# Designing a minibinder for a Gfo/Idh/MocA family oxidoreductase

The target is a Gfo/Idh/MocA family oxidoreductase from unclassified Caldilineaceae, possibly just one domain of it.

Target sequence: MTLRAGIVGCGGISRAHATAYANLEGVTLSALCDINPKALNTRADEHDVSARYTDYEKMFRQEELDVISVCTHAPLHGPVAIAAARHGVNVLSEKPLSVDLQTADKMLAA

Starting binder sequence: MSEEDKEKLEYYLERLEKQEEEVQEAVKELLEKIRSNPGGVVHIEVDDSYALTDEELEELKALLNQ

In silico complex, binder last:
Amino acid sequence: MTLRAGIVGCGGISRAHATAYANLEGVTLSALCDINPKALNTRADEHDVSARYTDYEKMFRQEELDVISVCTHAPLHGPVAIAAARHGVNVLSEKPLSVDLQTADKMLAA
Amino acid sequence: MSEEDKEKLEYYLERLEKQEEEVQEAVKELLEKIRSNPGGVVHIEVDDSYALTDEELEELKALLNQ
Repeated sequence: MTLRAGIVGCGGISRAHATAYANLEGVTLSALCDINPKALNTRADEHDVSARYTDYEKMFRQEELDVISVCTHAPLHGPVAIAAARHGVNVLSEKPLSVDLQTADKMLAA
Repeated sequence: MSEEDKEKLEYYLERLEKQEEEVQEAVKELLEKIRSNPGGVVHIEVDDSYALTDEELEELKALLNQ
């Protein structure tokens, strides 16, 4: 069974996620979402994705996705992940706090 | 191209390669967990320490076009 993947956020970081879905067996990149139509269409054209959305809630309602990558700015990670979970969609998100957490750990160790 | 520019170029290219490796491994882990937990919703965070910002990517493109 091939899992269907989507990406929310089509900036430069999403390229690695789109490439991973294209290279791995058992998953296909089925839908893309970004509020910026230029970024959306550029990434979608690169991967021949026809299901393009500027609203991630609409994408979750209209597509039957198994997994999404959250490649947005950090404030949207929570809201998008929550919306995905409400639709039974598994989430891979960027960990924007990893640098801040590493810095905090170094300060505490001093 | 200055020595500083050459070092920055190499640094950005190494970060791109590492980020692609991290994302590929995270997707593999996620797919395995999805298959082993068919009734649940899995959330995995990828280490983005190596990710270039949009600004850094534009700078990289400029360096490559010299």

All structures and binding effects described here are computed, not measured.

## The first helix and the loop after it

Is the Leu30→Met/Ile34→Gln/Val41→Ile design a stronger binder than the starting template? No, it is predicted to be weaker. On the binder's first helix, Met30 adds contact with target Tyr21, while Gln34 loses target Val67 and hydrogen-bonds to Asn90. Loop residue Ile41 still rests on target Gly88. A polar amide may suit this largely nonpolar patch less well than isoleucine.

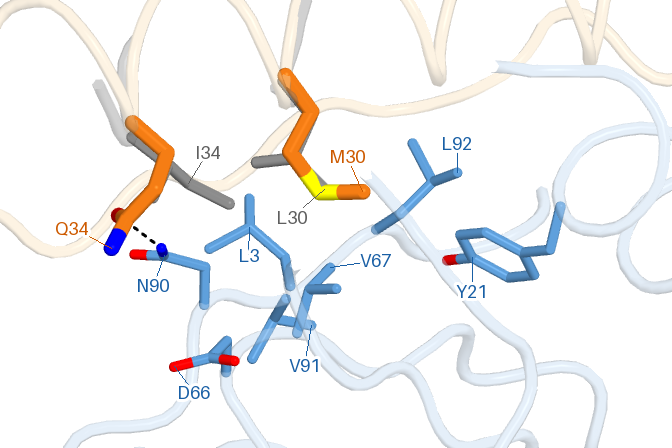
Leu30→Met/Ile34→Gln near target Tyr21, Val67 and Asn90, with old side chains gray, new ones orange and target residues blue. Here and below, any dashes link polar atoms that lie close in one sampled model; the description keeps to bonds found in a majority of the models.

Would you expect Leu16→Asp/Arg35→Gln/Val41→Ile to help the binder engage the target? Yes, it should help, and this design becomes the template. Where Leu16 had no steady contact, Asp16 forms a salt bridge with target Arg15. Ile41 extends to target Val89, and Gln35 gives up only glancing contacts. Charge pairing and fuller packing could both contribute.

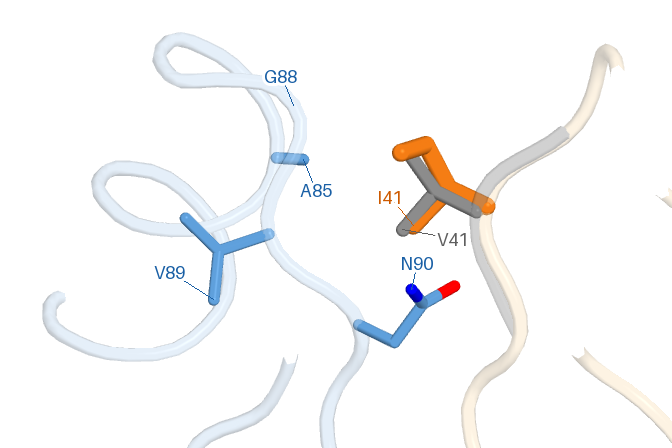
Val41→Ile beside target Gly88 and Val89.

## The strand and its neighbors

Does Ile41→Gln/His43→Phe/Asp47→Gln help or harm binding? It is predicted to harm it. Gln41 trades packing on target Gly88 and Val89 for contact with Ala85 and a hydrogen bond to the Val89 backbone. On the binder's strand, Phe43 loses histidine's hydrogen bond to target Ser93 and reaches Met107. Loop residue Gln47 has no steady partner. Polarity at 41 or bulk at 43 may be the cost.

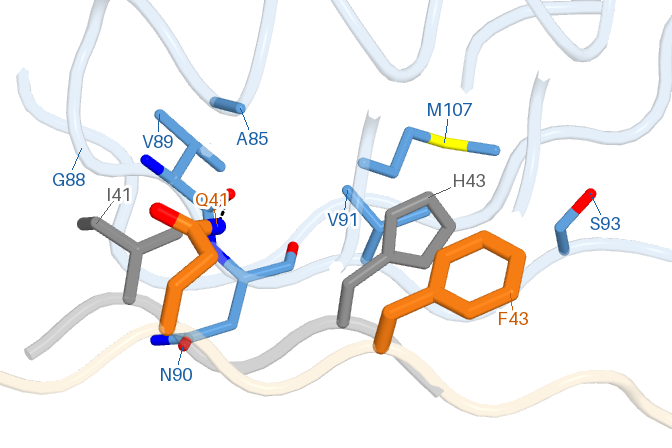
Ile41→Gln/His43→Phe near target Ala85, Val89, Ser93 and Met107.

Does Glu20→Lys/Ile44→Leu/Asp48→Asn bind more strongly than the template? Yes, in the prediction, so all three mutations carry forward. Loop residue Asn48 still touches target Glu94 without aspartate's like charge, a plausible gain. Leu44 keeps the backbone hydrogen bonds to target Val91 and Ser93 but leaves Leu92. Helical Lys20 rests on target Ala16, though its positive charge lies near Arg15.

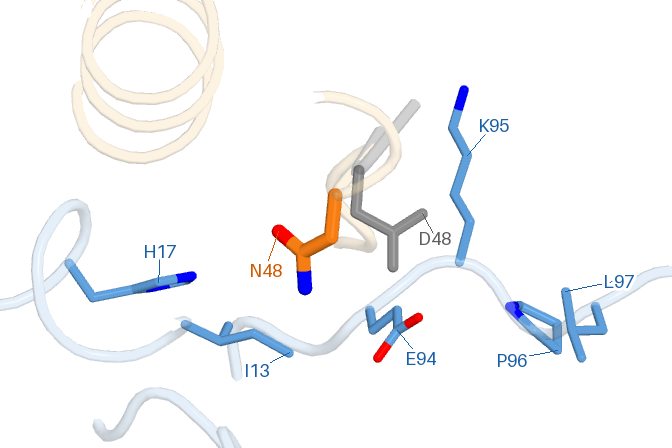
Asp48→Asn beside target His17, Glu94 and Lys95.

Should Gln19→Tyr/Gln24→Asp/Val42→Gln improve engagement? No, predicted engagement is about the same, and the template stays. On the first helix, Tyr19 gains packing on target Ile13 and Ala16 and hydrogen bonds to His17 and Glu94, but Asp24 draws back from target Leu24. Gln42 keeps its backbone bonds while losing packing on target Asn90. Gains and losses may cancel.

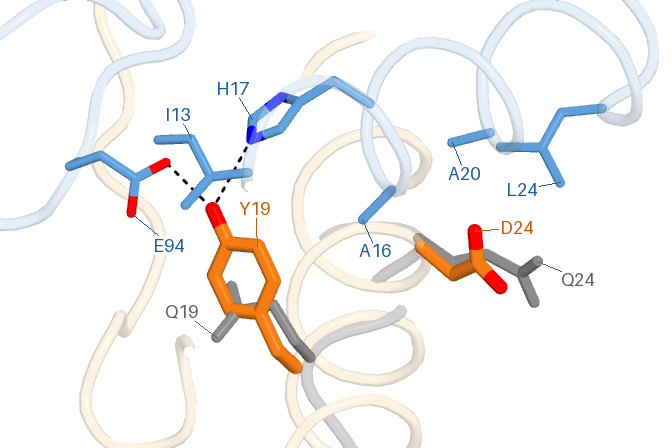
Gln19→Tyr/Gln24→Asp near target Ile13, His17, Leu24 and Glu94.

Will Leu30→Pro/His43→Tyr/Val46→Phe help or hurt? Predicted binding suffers greatly, and the binder shifts position. Pro30 loses target Val67, and Tyr43 leaves target Val91 and Ser93 for Leu101. Just past the strand, Phe46 loses the backbone bonds to target Ser93 and Lys95. Proline tends to disrupt helices, and the two rings may pry the strand away.

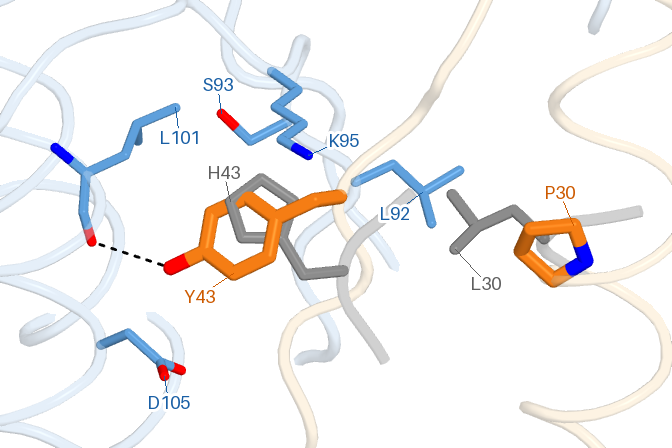
His43→Tyr/Leu30→Pro near target Leu92, Ser93 and Leu101, with the old binder laid onto the new pose.

Is Gly40→Met/Leu44→Ile/Val46→Ile stronger than the template? No, its computed binding is weaker. Loop residue Met40 only brushes target Asn90, as glycine did. Ile44 picks up target Leu92 while Ile46 loses it, and both keep their backbone bonds. These contacts do not explain the decline.

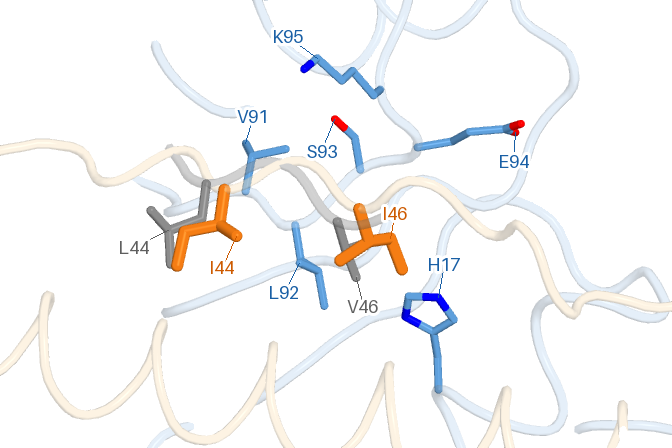
Val46→Ile/Leu44→Ile along target Val91 through Lys95.

Would Leu31→Arg/Ile34→Phe/Leu44→Phe help the binder engage? No, it should hinder engagement severely. On the first helix, Arg31 leaves target Val27 for Leu3 and the Glu25 backbone, and Phe34 leaves target Asn90 for Met1. Phe44 reaches target Leu92, but binder Val46 loses its backbone bond to target Lys95. The larger side chains may crowd the helix and strand.

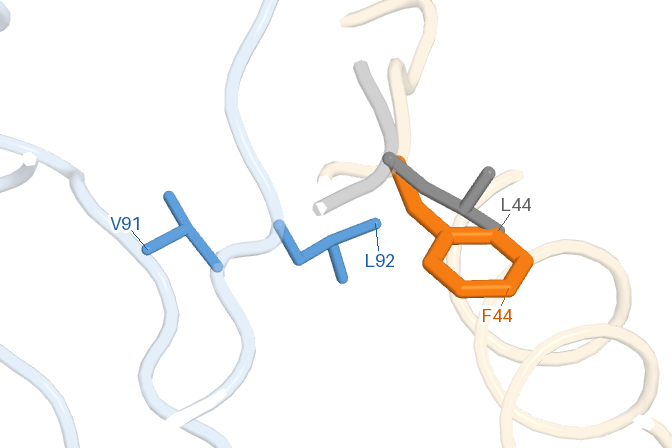
Leu44→Phe beside target Val91 and Leu92.

Does Leu30→Gln/Glu45→Asp/Asp47→Gly help or harm? The model predicts great harm and a shifted pose. Polar Gln30 moves from target Val67 to Leu92. On the strand, the shorter Asp45 loses target Lys95 and merely grazes Glu94, while Gly47 has no steady contact. A poorer nonpolar fit and a more flexible loop are possible causes.

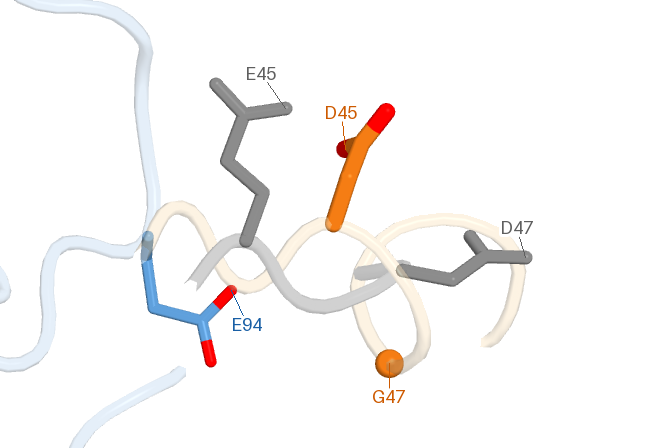
Glu45→Asp/Asp47→Gly near target Glu94, with the old binder laid onto the new pose.

## The helical face and the strand edge

Is Asp16→Ser/Val23→Asn/Lys28→Tyr a stronger binder? No, it is predicted to be far weaker, and the model cannot place it reliably. In the template, these helical positions supply the salt bridge to target Arg15, packing on Ala16 and His17, and packing on Leu24, respectively. Losing charge at 16 or nonpolar character at 23 could matter, but the new contacts are unknown.

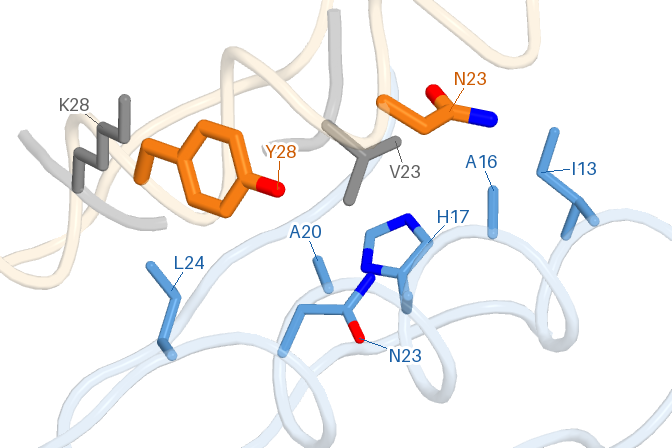
Val23→Asn/Lys28→Tyr with target Ala16, His17 and Leu24.

Would you expect Ile41→Met/Val42→Ser/Glu45→Gln to aid engagement? No, predicted engagement seems unaffected, so the template stands. Met41 trades target Val89 for Ala85, Ser42 keeps its backbone bonds, and Gln45 spreads along target Ser93 through Pro96. Position 42 appears to work mainly through its backbone, and a charge at 45 seems dispensable.

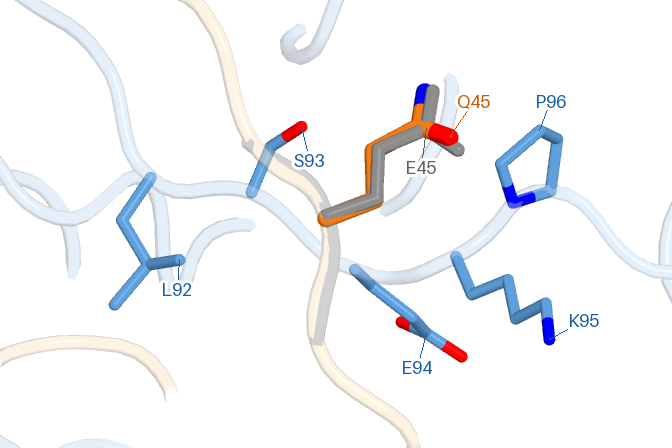
Glu45→Gln along target Ser93 through Pro96.

Does Leu30→Ala/Leu31→Ala/Asp54→Glu help binding or harm it? Harm is the prediction. Ala30 no longer reaches target Val67, and Ala31 only skims target Val27. On the second helix, Glu54 preserves the hydrogen bond to the backbone of target Gly12. The alanines probably leave the nonpolar surface underfilled.

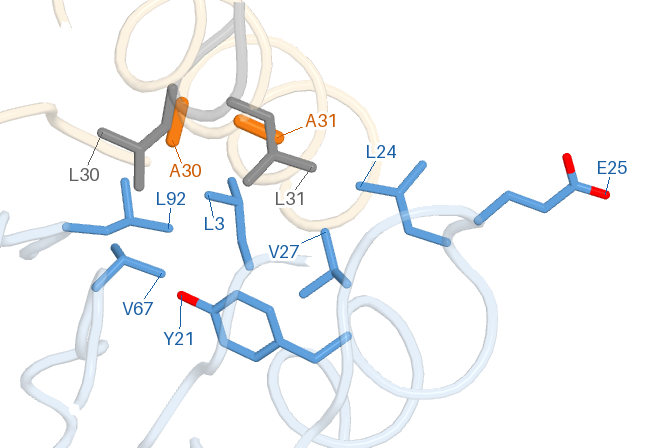
Leu31→Ala/Leu30→Ala near target Leu3, Val27 and Val67.

Does Gln24→Tyr/Ile41→His/Val46→Glu outdo the template? No, it is modelled as a weaker binder. Tyr24 adds target Asn23, and Glu46 adds a hydrogen bond to target His17 while keeping its old contacts. His41, like Gln41 earlier, exchanges packing on target Gly88 and Val89 for Ala85 and a backbone hydrogen bond. The new bonds may not repay the cost of stripping water from polar groups.

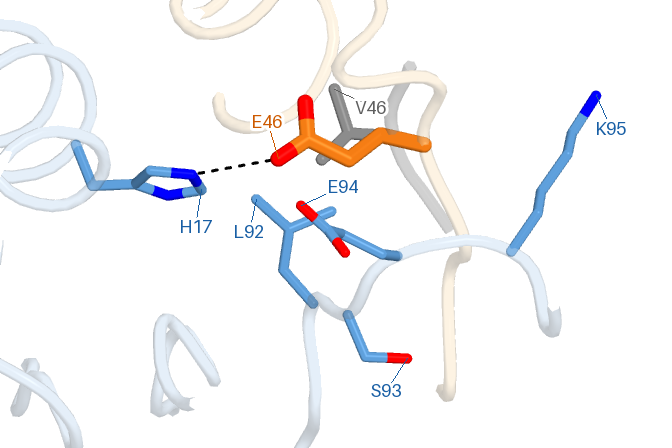
Val46→Glu near target His17, Leu92 and Glu94.

Should Val27→Phe/Leu31→Asn/Ala51→Val help engagement? No, it should be a serious hindrance. In the middle of the first helix, Phe27 loses target Ala20 and reaches Leu3 and Val27, while Asn31 loses its packing. Loop residue Val51 settles on target Ile13. Binder Ala26 also loses target Leu92, suggesting that the ring displaces the helix.

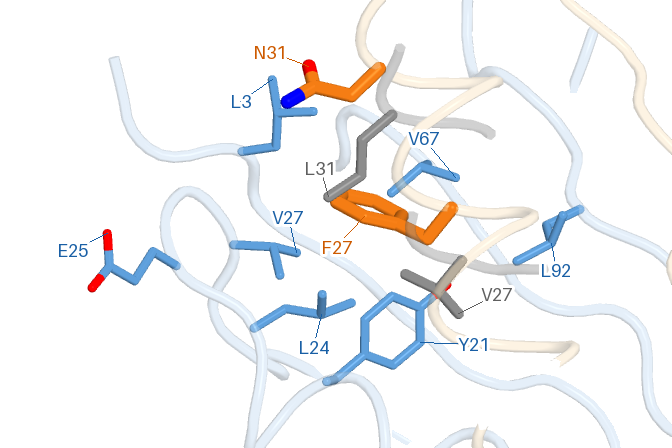
Val27→Phe/Leu31→Asn near target Leu3, Tyr21, Leu24 and Val27.

Is Val27→Phe/Ile41→Leu/Asn48→Thr helpful or harmful? It is predicted to be very harmful. Leu41 adds target Ala85, and Thr48 adds a hydrogen bond to the backbone of target Lys95. Phe27 makes the same contacts as before, and binder Ala26 again loses target Leu92. The repetition suggests that phenylalanine is too large here, although it is never tested alone.

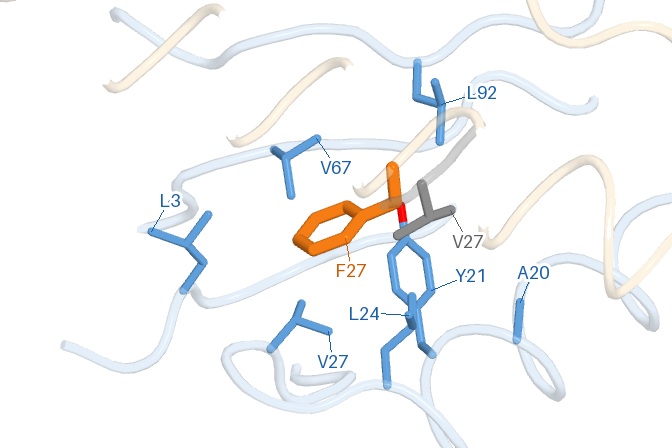
Val27→Phe near target Ala20, Tyr21, Leu24 and Leu92.

## Both helices and the middle of the strand

Is Val23→His/Asp54→Gln/Leu57→Val stronger than the template? No, predicted binding is far weaker. His23 keeps target Ala16 and His17 and adds a hydrogen bond to Glu94. On the second helix, Gln54 loses the bond to target Gly12 and Val57 loses target Arg15. That helix may have lost its hold, though burying histidine at 23 could also be costly.

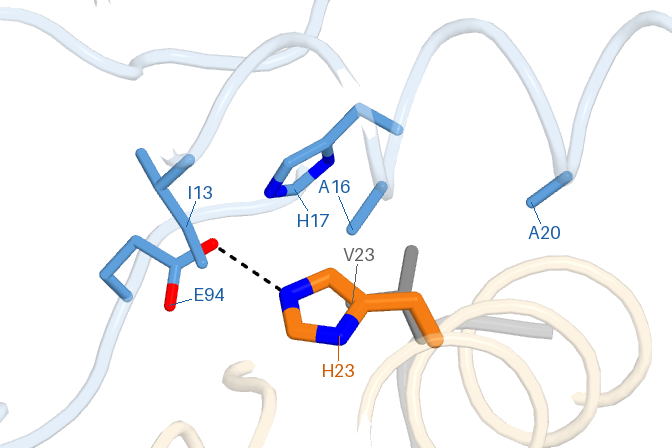
Val23→His near target Ala16, His17 and Glu94.

Would Lys20→Ile/Leu30→Phe/His43→Trp help the binder engage? No, it should hinder it greatly. Ile20 stays on target Ala16 and removes the like charge near Arg15. Phe30 spreads onto target Asn90, Val91 and Leu92, while Trp43 loses target Ser93 and reaches Ala81 and Leu108. Binder residues 26, 34 and 46 all lose packing, so the rings may be wedging their neighbors away.

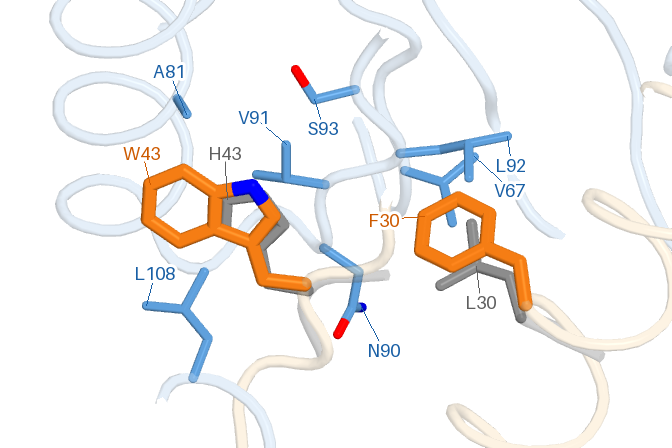
His43→Trp/Leu30→Phe near target Val67, Val91, Leu92 and Leu108.

Does Ala26→Val/His43→Val/Leu57→Asp help or harm binding? It is predicted to help, and all three mutations are kept. Val26 stays on target Leu92. Val43, a natural strand former, gives up the hydrogen bond to target Ser93 and packs against Val91 and Leu101. Asp57 forms salt bridges with target Arg15 and Arg43, while binder Asp16 loses its bridge to that same Arg15. Compact packing and the new charge pairs may share the credit.

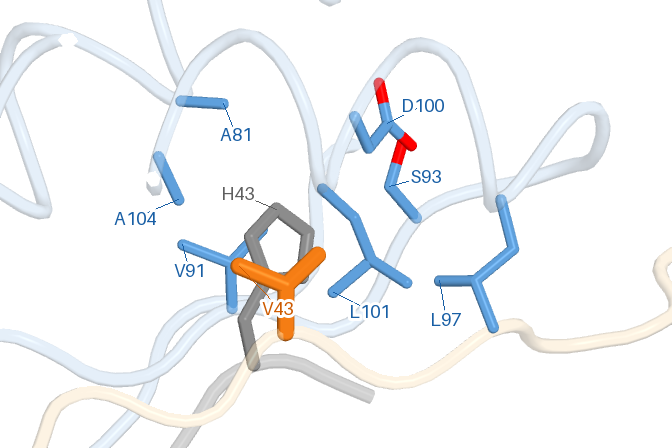
His43→Val near target Val91, Ser93 and Leu101.

## What this target wants

This last design is the best overall, with a confidently modelled interface and predicted binding far better than the start. It carries Leu16→Asp/Glu20→Lys/Ala26→Val/Arg35→Gln/Val41→Ile/His43→Val/Ile44→Leu/Asp48→Asn/Leu57→Asp.

Final binder sequence: MSEEDKEKLEYYLERDEKQKEEVQEVVKELLEKIQSNPGGIVVLEVDNSYALTDEEDEELKALLNQ

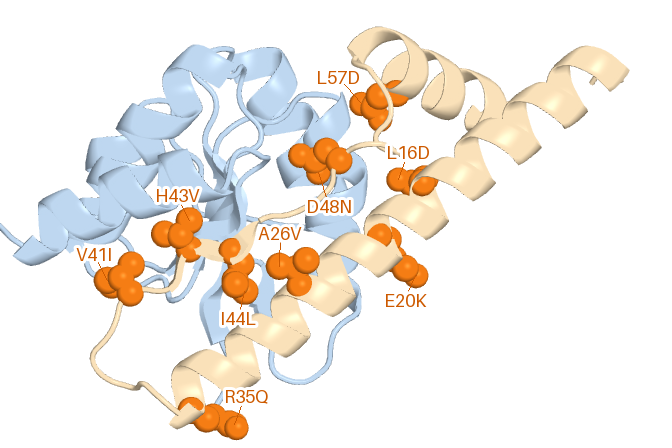
The final complex, with the target pale blue, the binder pale orange and side chains that differ from the start as orange spheres.

Because the mutations come in groups, each preference is an inference. On the binder's first helix, the predictions favor valines at 23, 26 and 27, leucines at 30 and 31, and isoleucine at 34. These cover a largely nonpolar target surface that includes Leu3, Ala20, Tyr21, Leu24, Val67 and Leu92.

They also favor backbone pairing of binder residues 42, 44 and 46 with the target strand from Asn90 to Ser93, supported by a nonpolar side chain at 41 and compact valines at 43 and 46. Binder positions 42 and 45 seem more tolerant. For charge, they favor neutral Asn48 beside target Glu94, an acid at 54 for the backbone of target Gly12, and Asp57 facing target Arg15 and Arg43.

The predictions argue against large aromatic rings at binder positions 27, 30 and 43, against proline, alanine or glutamine at 30, and against polar replacements at 23, 31 and 41. Extra contacts alone are a poor guide, since bulky side chains often gain them while their neighbors lose their own.